# An antibody Fv against esterase YbdB

The target was the bacterial esterase YbdB.

Target sequence: MTETDKPALLRHLNDLSRQTMLEWMGIEFIDVGEDFLLAKMPVRPQVHQPYGLLHGGASVALGESVGSTLSNHVLTDSGLMAVGTDITAHHLRPVFTGTVYCRAVLRRKGTSVHYTEMEVTDEKGRLVCAMSMGNMVVARKQAT

Starting Fv, numbered sequentially along each chain: VH: EVQLLESGGGLVQPGGSLRLSCAASGFFFSLPALNWVRQAPGKGLEWVSSIHVYLRATYYADSVKGRFTISRDNSKNTLYLQMNSLRAEDTAVYYCAGPLEDSDDDVWGQGTTVTVSS VL: DIQMTQSPSSLSASVGDRVTITCRSSQRIGKQLNWYQQKPGKAPKLLIFVASNRLSGVPSRFRGSGSETDFTLTISGLQPEDSATYYCQQYSARSSTFGGGTKVEIK

This is the structural model for those sequences.
Amino acid sequence: MTETDKPALLRHLNDLSRQTMLEWMGIEFIDVGEDFLLAKMPVRPQVHQPYGLLHGGASVALGESVGSTLSNHVLTDSGLMAVGTDITAHHLRPVFTGTVYCRAVLRRKGTSVHYTEMEVTDEKGRLVCAMSMGNMVVARKQAT
Amino acid sequence: EVQLLESGGGLVQPGGSLRLSCAASGFFFSLPALNWVRQAPGKGLEWVSSIHVYLRATYYADSVKGRFTISRDNSKNTLYLQMNSLRAEDTAVYYCAGPLEDSDDDVWGQGTTVTVSS
Amino acid sequence: DIQMTQSPSSLSASVGDRVTITCRSSQRIGKQLNWYQQKPGKAPKLLIFVASNRLSGVPSRFRGSGSETDFTLTISGLQPEDSATYYCQQYSARSSTFGGGTKVEIK
Repeated sequence: MTETDKPALLRHLNDLSRQTMLEWMGIEFIDVGEDFLLAKMPVRPQVHQPYGLLHGGASVALGESVGSTLSNHVLTDSGLMAVGTDITAHHLRPVFTGTVYCRAVLRRKGTSVHYTEMEVTDEKGRLVCAMSMGNMVVARKQAT
Repeated sequence: EVQLLESGGGLVQPGGSLRLSCAASGFFFSLPALNWVRQAPGKGLEWVSSIHVYLRATYYADSVKGRFTISRDNSKNTLYLQMNSLRAEDTAVYYCAGPLEDSDDDVWGQGTTVTVSS
Repeated sequence: DIQMTQSPSSLSASVGDRVTITCRSSQRIGKQLNWYQQKPGKAPKLLIFVASNRLSGVPSRFRGSGSETDFTLTISGLQPEDSATYYCQQYSARSSTFGGGTKVEIK
């Protein structure tokens, strides 16, 4: 992928998020490369837990969204798709306000399984949540 | 305990270049981001640049964008600031600083002085 | 982009006094604001993070408050060792801005 393709790709990924949980949570994809994807998400009431912290589940939803999007992106035009099978998360720091950032890196691109790592940081760059996930690579079904 | 030590300051002519270093002692991995902050004589603090480990991103103040480059050498536990096209207004004490990973505190070096004068 | 207007620029007060320093942001910043203390010839030291949380070891006479655009640092019962310049700082991943500073002197 070239730098001239990146703006169009990011617009496409963000357009796909319209009318979904990603849009409602405020997830925005902001950078992409051959093996990575970066997004940001505001820490606002939609993603708070009852005491006003960023909900741990919201961090996981962010991580899964970025990880699965990356896993599927690398299968573009292959007739294949990636379906999430598992995600593991370690919550390391509370966040009350501001913006969090999630970077996913594709660590293994197997023919049957993808393995992806995701890190969520606060605005000071400190690690908020560390995650890994698996995706099963399957044939994309055609509409009849 | 992480300690930061800046070096490389000095006297330089306008239009010249200078490279600052910030050596970290202790475990370098406890600094998820590093910053350069400067202070002109008798003036307040001004943020200059940041580098983030996990985001893999660098950021610059508008006043230095295009002239200064921040970088990090993990093998040497050292942060750098390459300053080009120096101007009189770049005269300041330059601090390196960063938030600690496992604390709410941050760490600051002692500063190194840059003087840009004819 | 974001400007931080800090006032007063200096003040003089007696030991035991209550002093108040204000900081106003040109934009809403939630609670993404620090307060620093700097003594002559020294690097700044963090006092307050996330607008109102005292760093461990900071005396309880220091109190931060506010959110969004208006922030206050209050020193209740000023001590001789509090003679310093104080700075507010807004921060984000992409940038940071300090206030102009407030020099606090003991009479």

Every complex described here was modeled, so the structures and binding outcomes are predictions rather than measurements.

## The third CDRs and the target's E123–R126 loop

The first mutant combined heavy P99->T + light Y91->W. Both original residues packed against target K124. The pair made predicted binding much weaker, and no reliable complex emerged, so the starting design remained the running best. Threonine lacks proline's backbone constraint and tryptophan needs more room than tyrosine. Either could have disturbed the fit around the lysine.

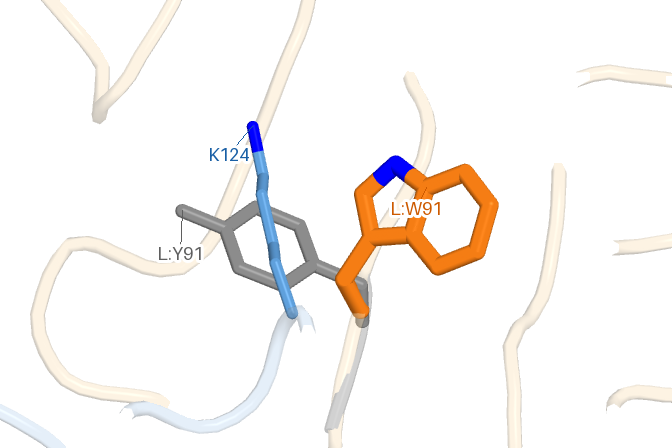
Light Y91->W beside target K124, with the old side chain in gray, the new one in orange and target residues in blue. These views use one predicted model apiece and draw its polar contacts as dashes; the text goes by what most predictions agree on, which may be fewer bonds.

Heavy S103->F replaced a serine whose backbone hydrogen-bonded to target R126. Predicted affinity improved, and this mutant became the running best. Phenylalanine kept that bond, as a main-chain interaction allows, and added no contact of its own. The contacts therefore did not explain the gain, though an effect on the shape of CDR-H3 was possible.

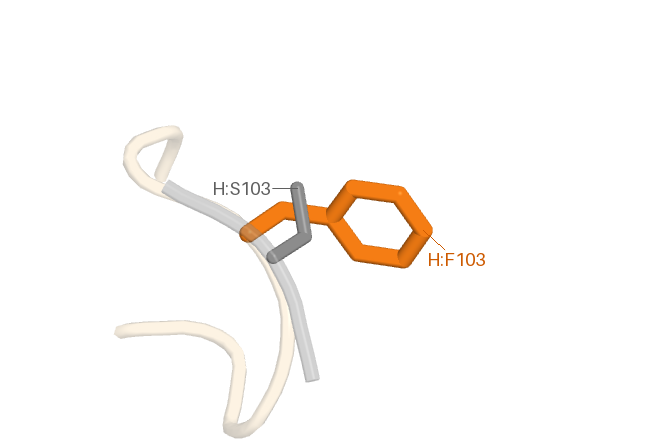
Heavy S103->F, with no target residue near enough to be drawn.

Light A93->G removed the methyl group from a residue that packed against target Y101 and E123 and hydrogen-bonded to E123 through its backbone. With glycine, the binder was predicted to grip far worse, and it could not be placed on the target with confidence. Glycine can make the same backbone bonds, so the likelier causes were lost packing and a more flexible CDR-L3.

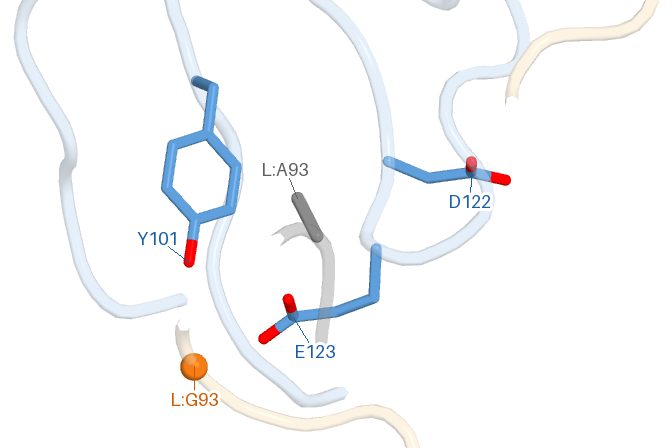
Light A93->G among target Y101, D122 and E123.

Heavy P99->F changed the proline lying against target K124, this time alone. Upon this substitution, the complex was predicted to form much less readily, and no dependable pose was found. The compact, rigid proline may have both shaped CDR-H3 and left room for the lysine, a combination that neither phenylalanine nor threonine would reproduce.

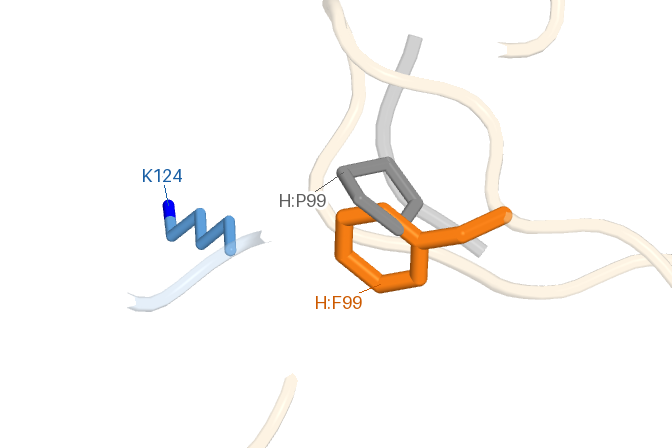
Heavy P99->F next to target K124.

## The rim and center of the contact surface

The running best was next altered by heavy Y59->I + heavy D102->N, at residues that only grazed target L38 and R93, respectively. Its predicted grip was greatly loosened, leaving no credible bound arrangement. Such faint contacts did not account for the loss. Removing a negative charge near target R93 might have mattered, as might removing an aromatic ring from CDR-H2, but the effects could not be separated.

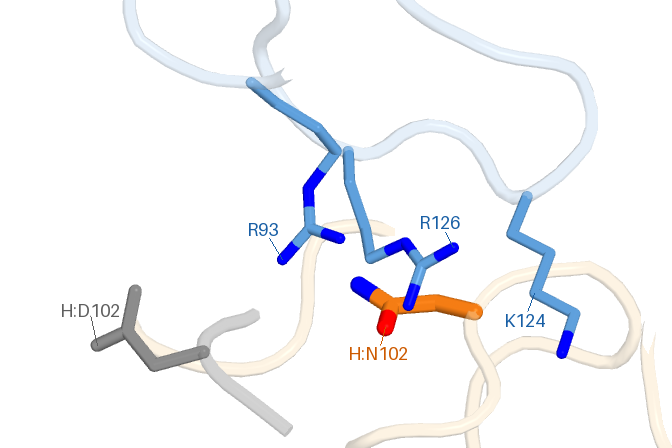
Heavy D102->N near target R93, K124 and R126.

In heavy Y54->F + light S92->L, the tyrosine had rested on target T121, R126 and L127, while the serine had brushed target E123. Predicted affinity following the pair turned out far lower, and the binding mode was uncertain. Heavy position 54 may have needed a polar tip, or leucine may have crowded the loop beside light A93. Neither substitution was tested alone.

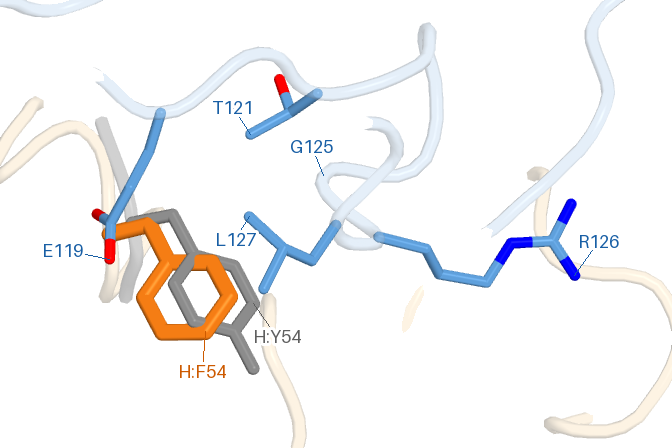
Heavy Y54->F with target E119, T121, G125, R126 and L127.

Light A93->I returned to the alanine that nestled against target Y101 and E123 and bonded to E123 through its backbone. Isoleucine made predicted binding much weaker, with no trustworthy pose. Taken with the glycine result, this suggested a closely sized site, where a methyl group fitted but a branched side chain could hold the two backbones apart.

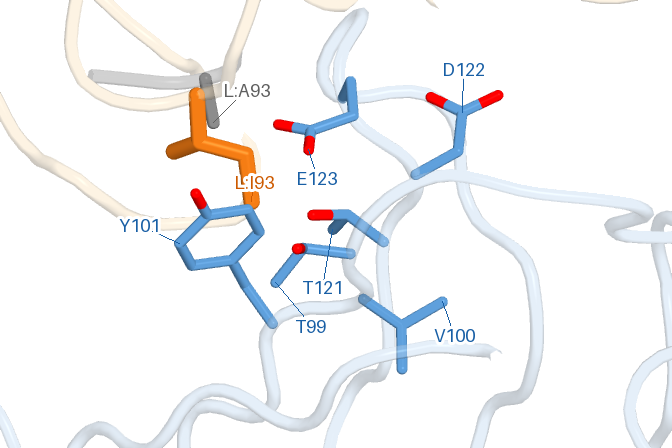
Light A93->I among target Y101, T121, D122 and E123.

Heavy E101->W replaced a glutamate that hydrogen-bonded through its backbone to target R93 and through its side chain to the backbone of target L127. Predicted affinity worsened sharply, and modeling did not settle on a convincing complex. An indole cannot accept a hydrogen bond as a carboxylate does. It also brought bulk and removed negative charge near target R93 and R126, any of which could have contributed.

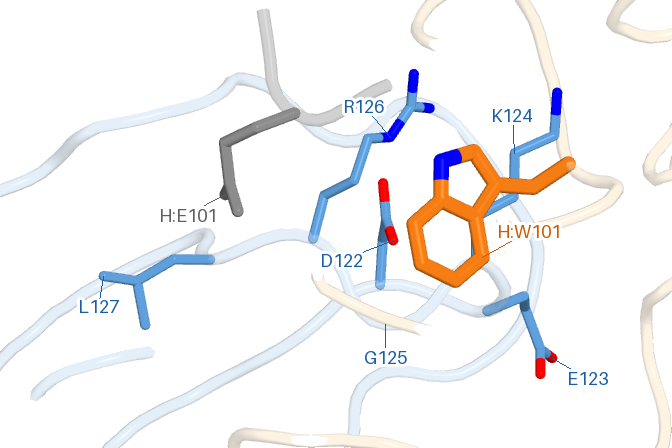
Heavy E101->W beside the target segment from D122 to L127.

## CDR-H2, CDR-L3 and the target's strands

The next mutant carried heavy H52->Q + light R94->E. The histidine had lightly touched target E123, K124 and G125. The arginine had packed against target I30 and Y101, close to the like charge of target K40. With these substitutions, the binder was predicted to grip better, and it became the running best.

Light E94 formed a salt bridge with target K40 and both packed against and hydrogen-bonded to target Y101. Heavy Q52 only skimmed target K124 and G125 in this model, while heavy E101 gained packing on target R126. Turning repulsion into attraction at K40 was a plausible reason for the gain, although the glutamine's share was not isolated.

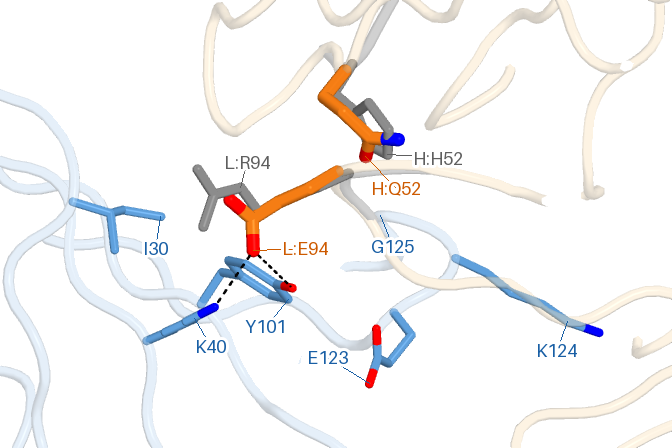
Light R94->E + heavy H52->Q with target I30, K40, Y101, E123, K124 and G125.

Heavy Y54->R replaced the tyrosine covering target T121 and L127. Upon this substitution, the complex was predicted to form more readily, and the mutant took over as the running best. Arginine preserved that packing and added a hydrogen bond to the backbone of target G125. Elsewhere, heavy R56 no longer lay near the like-charged target R107, while heavy L55 lost its packing on target T121 and light Q32 its packing on target E123. Arginine probably suited the site because its long stem could cover the surface while its tip reached a backbone carbonyl.

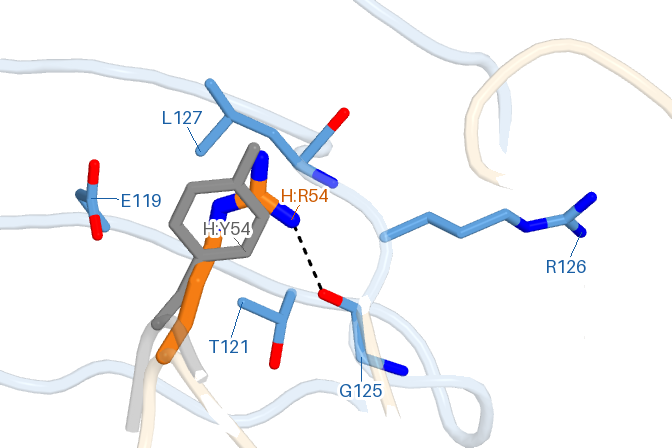
Heavy Y54->R with target E119, T121, G125, R126 and L127.

The binder was then altered by heavy R54->K + light A93->D. The arginine had packed on target T121 and L127 and bonded to G125, and the alanine had sat against target Y101 and E123, with backbone bonds to the latter. The predicted grip was greatly loosened.

Heavy K54 formed a salt bridge with target E119 and stayed on L127, but gave up T121 and G125. Light D93 lost its hold on target E123 and scarcely reached Y101. New hydrogen bonds from heavy Q52 to the target G125 backbone and from light Q32 to target E123 did not compensate, nor did heavy L55 packing on target L38. An aspartate beside the acidic E123 was a likely culprit, given the other results at light position 93, but the lysine could also have contributed.

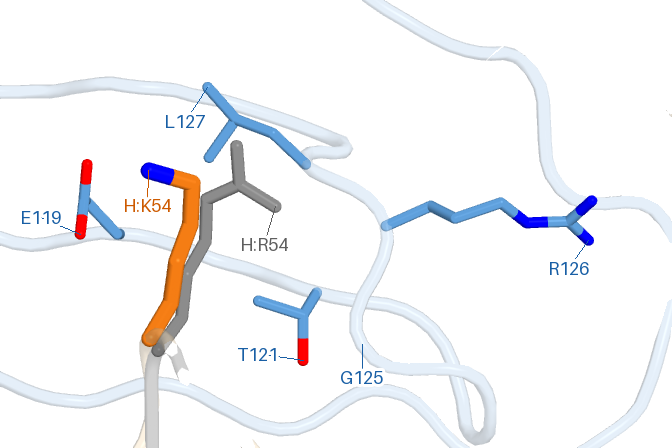
Heavy R54->K with target E119, T121, G125, R126 and L127.

## Side chains flanking the target loop

Heavy P32->F + light Y91->F changed a proline lying on target G125 and R126 and a tyrosine lying on target E123 and K124. Predicted affinity following these substitutions turned out far lower, and no well-defined complex was obtained. A large ring in place of proline may have obstructed the close approach to the target loop, or the tyrosine hydroxyl may have mattered. Both mutants that changed light Y91 also changed a proline, so its own importance remained unresolved.

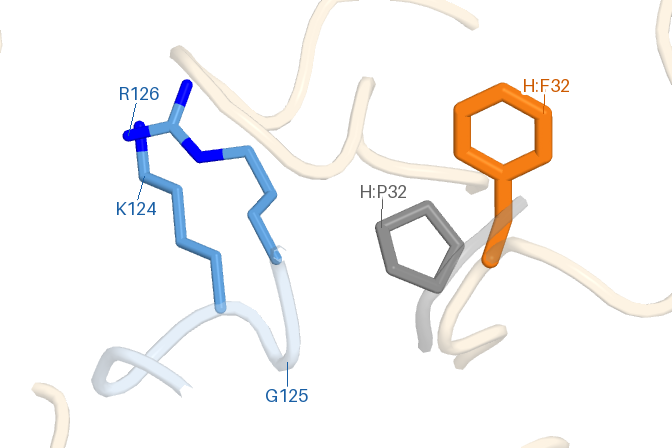
Heavy P32->F next to target K124, G125 and R126.

Heavy R56->K exchanged a residue that packed against target R103 despite their shared positive charge. It made predicted binding essentially no different, and the running best kept its arginine. Lysine retained both the packing and the like-charge pairing, which probably explained why little changed.

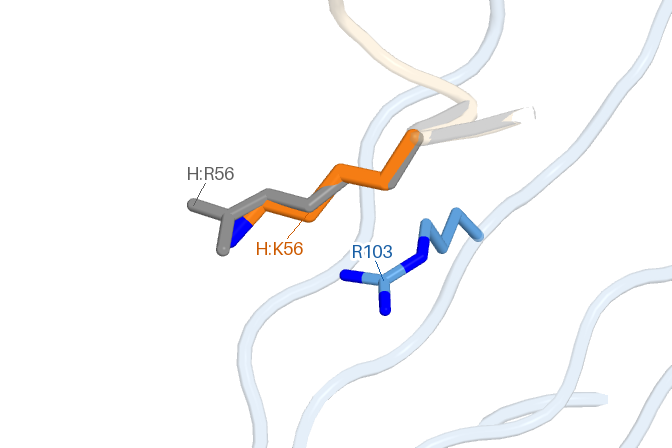
Heavy R56->K beside target R103.

Heavy Q52->M replaced a glutamine that, in the running best, hydrogen-bonded to the backbone of target E123. Predicted affinity was roughly maintained, and the substitution was not carried forward. Methionine packed on target K124 instead, and heavy L55 gained contact with target L38. The added packing may have offset the lost bond.

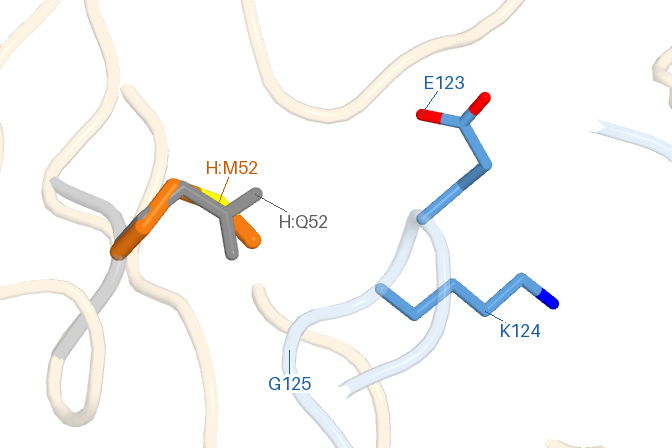
Heavy Q52->M with target E123, K124 and G125.

Light S92->T added a methyl group to a residue in glancing contact with target E123. With threonine, the binder was predicted to grip about the same, and the running best stood. The contact stayed marginal, but neighboring light A93 lost its backbone-to-backbone hydrogen bond with target E123. That particular bond thus appeared dispensable while the alanine and its other contacts remained.

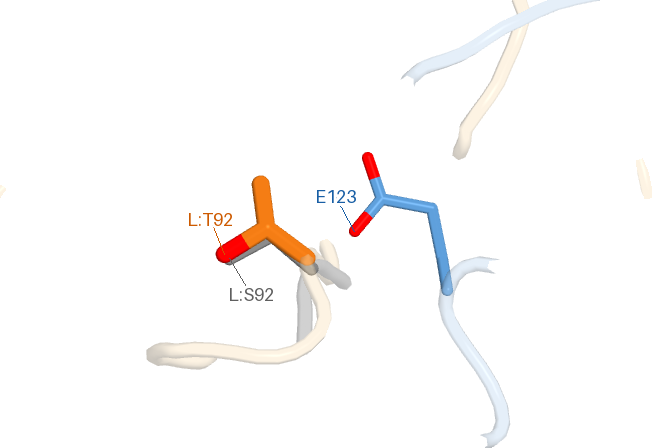
Light S92->T near target E123.

## The assembled interface

The best design overall carried heavy H52->Q + heavy Y54->R + heavy S103->F + light R94->E. It was predicted to bind far better than the starting Fv, and its interface was modeled with confidence.

Final sequence: VH: EVQLLESGGGLVQPGGSLRLSCAASGFFFSLPALNWVRQAPGKGLEWVSSIQVRLRATYYADSVKGRFTISRDNSKNTLYLQMNSLRAEDTAVYYCAGPLEDFDDDVWGQGTTVTVSS VL: DIQMTQSPSSLSASVGDRVTITCRSSQRIGKQLNWYQQKPGKAPKLLIFVASNRLSGVPSRFRGSGSETDFTLTISGLQPEDSATYYCQQYSAESSTFGGGTKVEIK

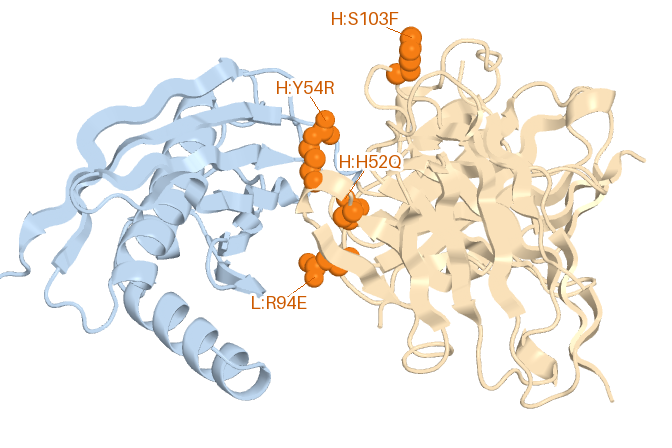
The whole final complex, with the target in pale blue, the binder in pale orange and side chains that differ from the start as orange spheres.

The predictions favored a binder that enclosed the target's E123–L127 loop and reached onto the adjoining strands. Close approach was associated with compact residues: alanine at light 93 against target Y101 and E123, proline at heavy 99 against target K124 and, less certainly, proline at heavy 32 against target G125 and R126. Light Y91 completed the packing around target E123 and K124.

Around these, the models favored long polar side chains with matching partners. Arginine at heavy 54 covered target T121 and L127 while bonding to the G125 backbone. Glutamate at heavy 101 bonded to the target L127 backbone, and glutamate at light 94, introduced together with heavy Q52, engaged target K40 and Y101. Heavy D104 formed a salt bridge with target R126 in the final model, and phenylalanine was preferred to serine at heavy 103 for reasons the contacts left open.

There was room for glutamine or methionine at heavy 52, arginine or lysine at heavy 56, and serine or threonine at light 92. The predictions argued most clearly against shrinking or enlarging light A93 and against bulky aromatics at heavy 99 or 101. More tentatively, they disfavored an acid at light 93 beside target E123 and a positive charge facing target K40.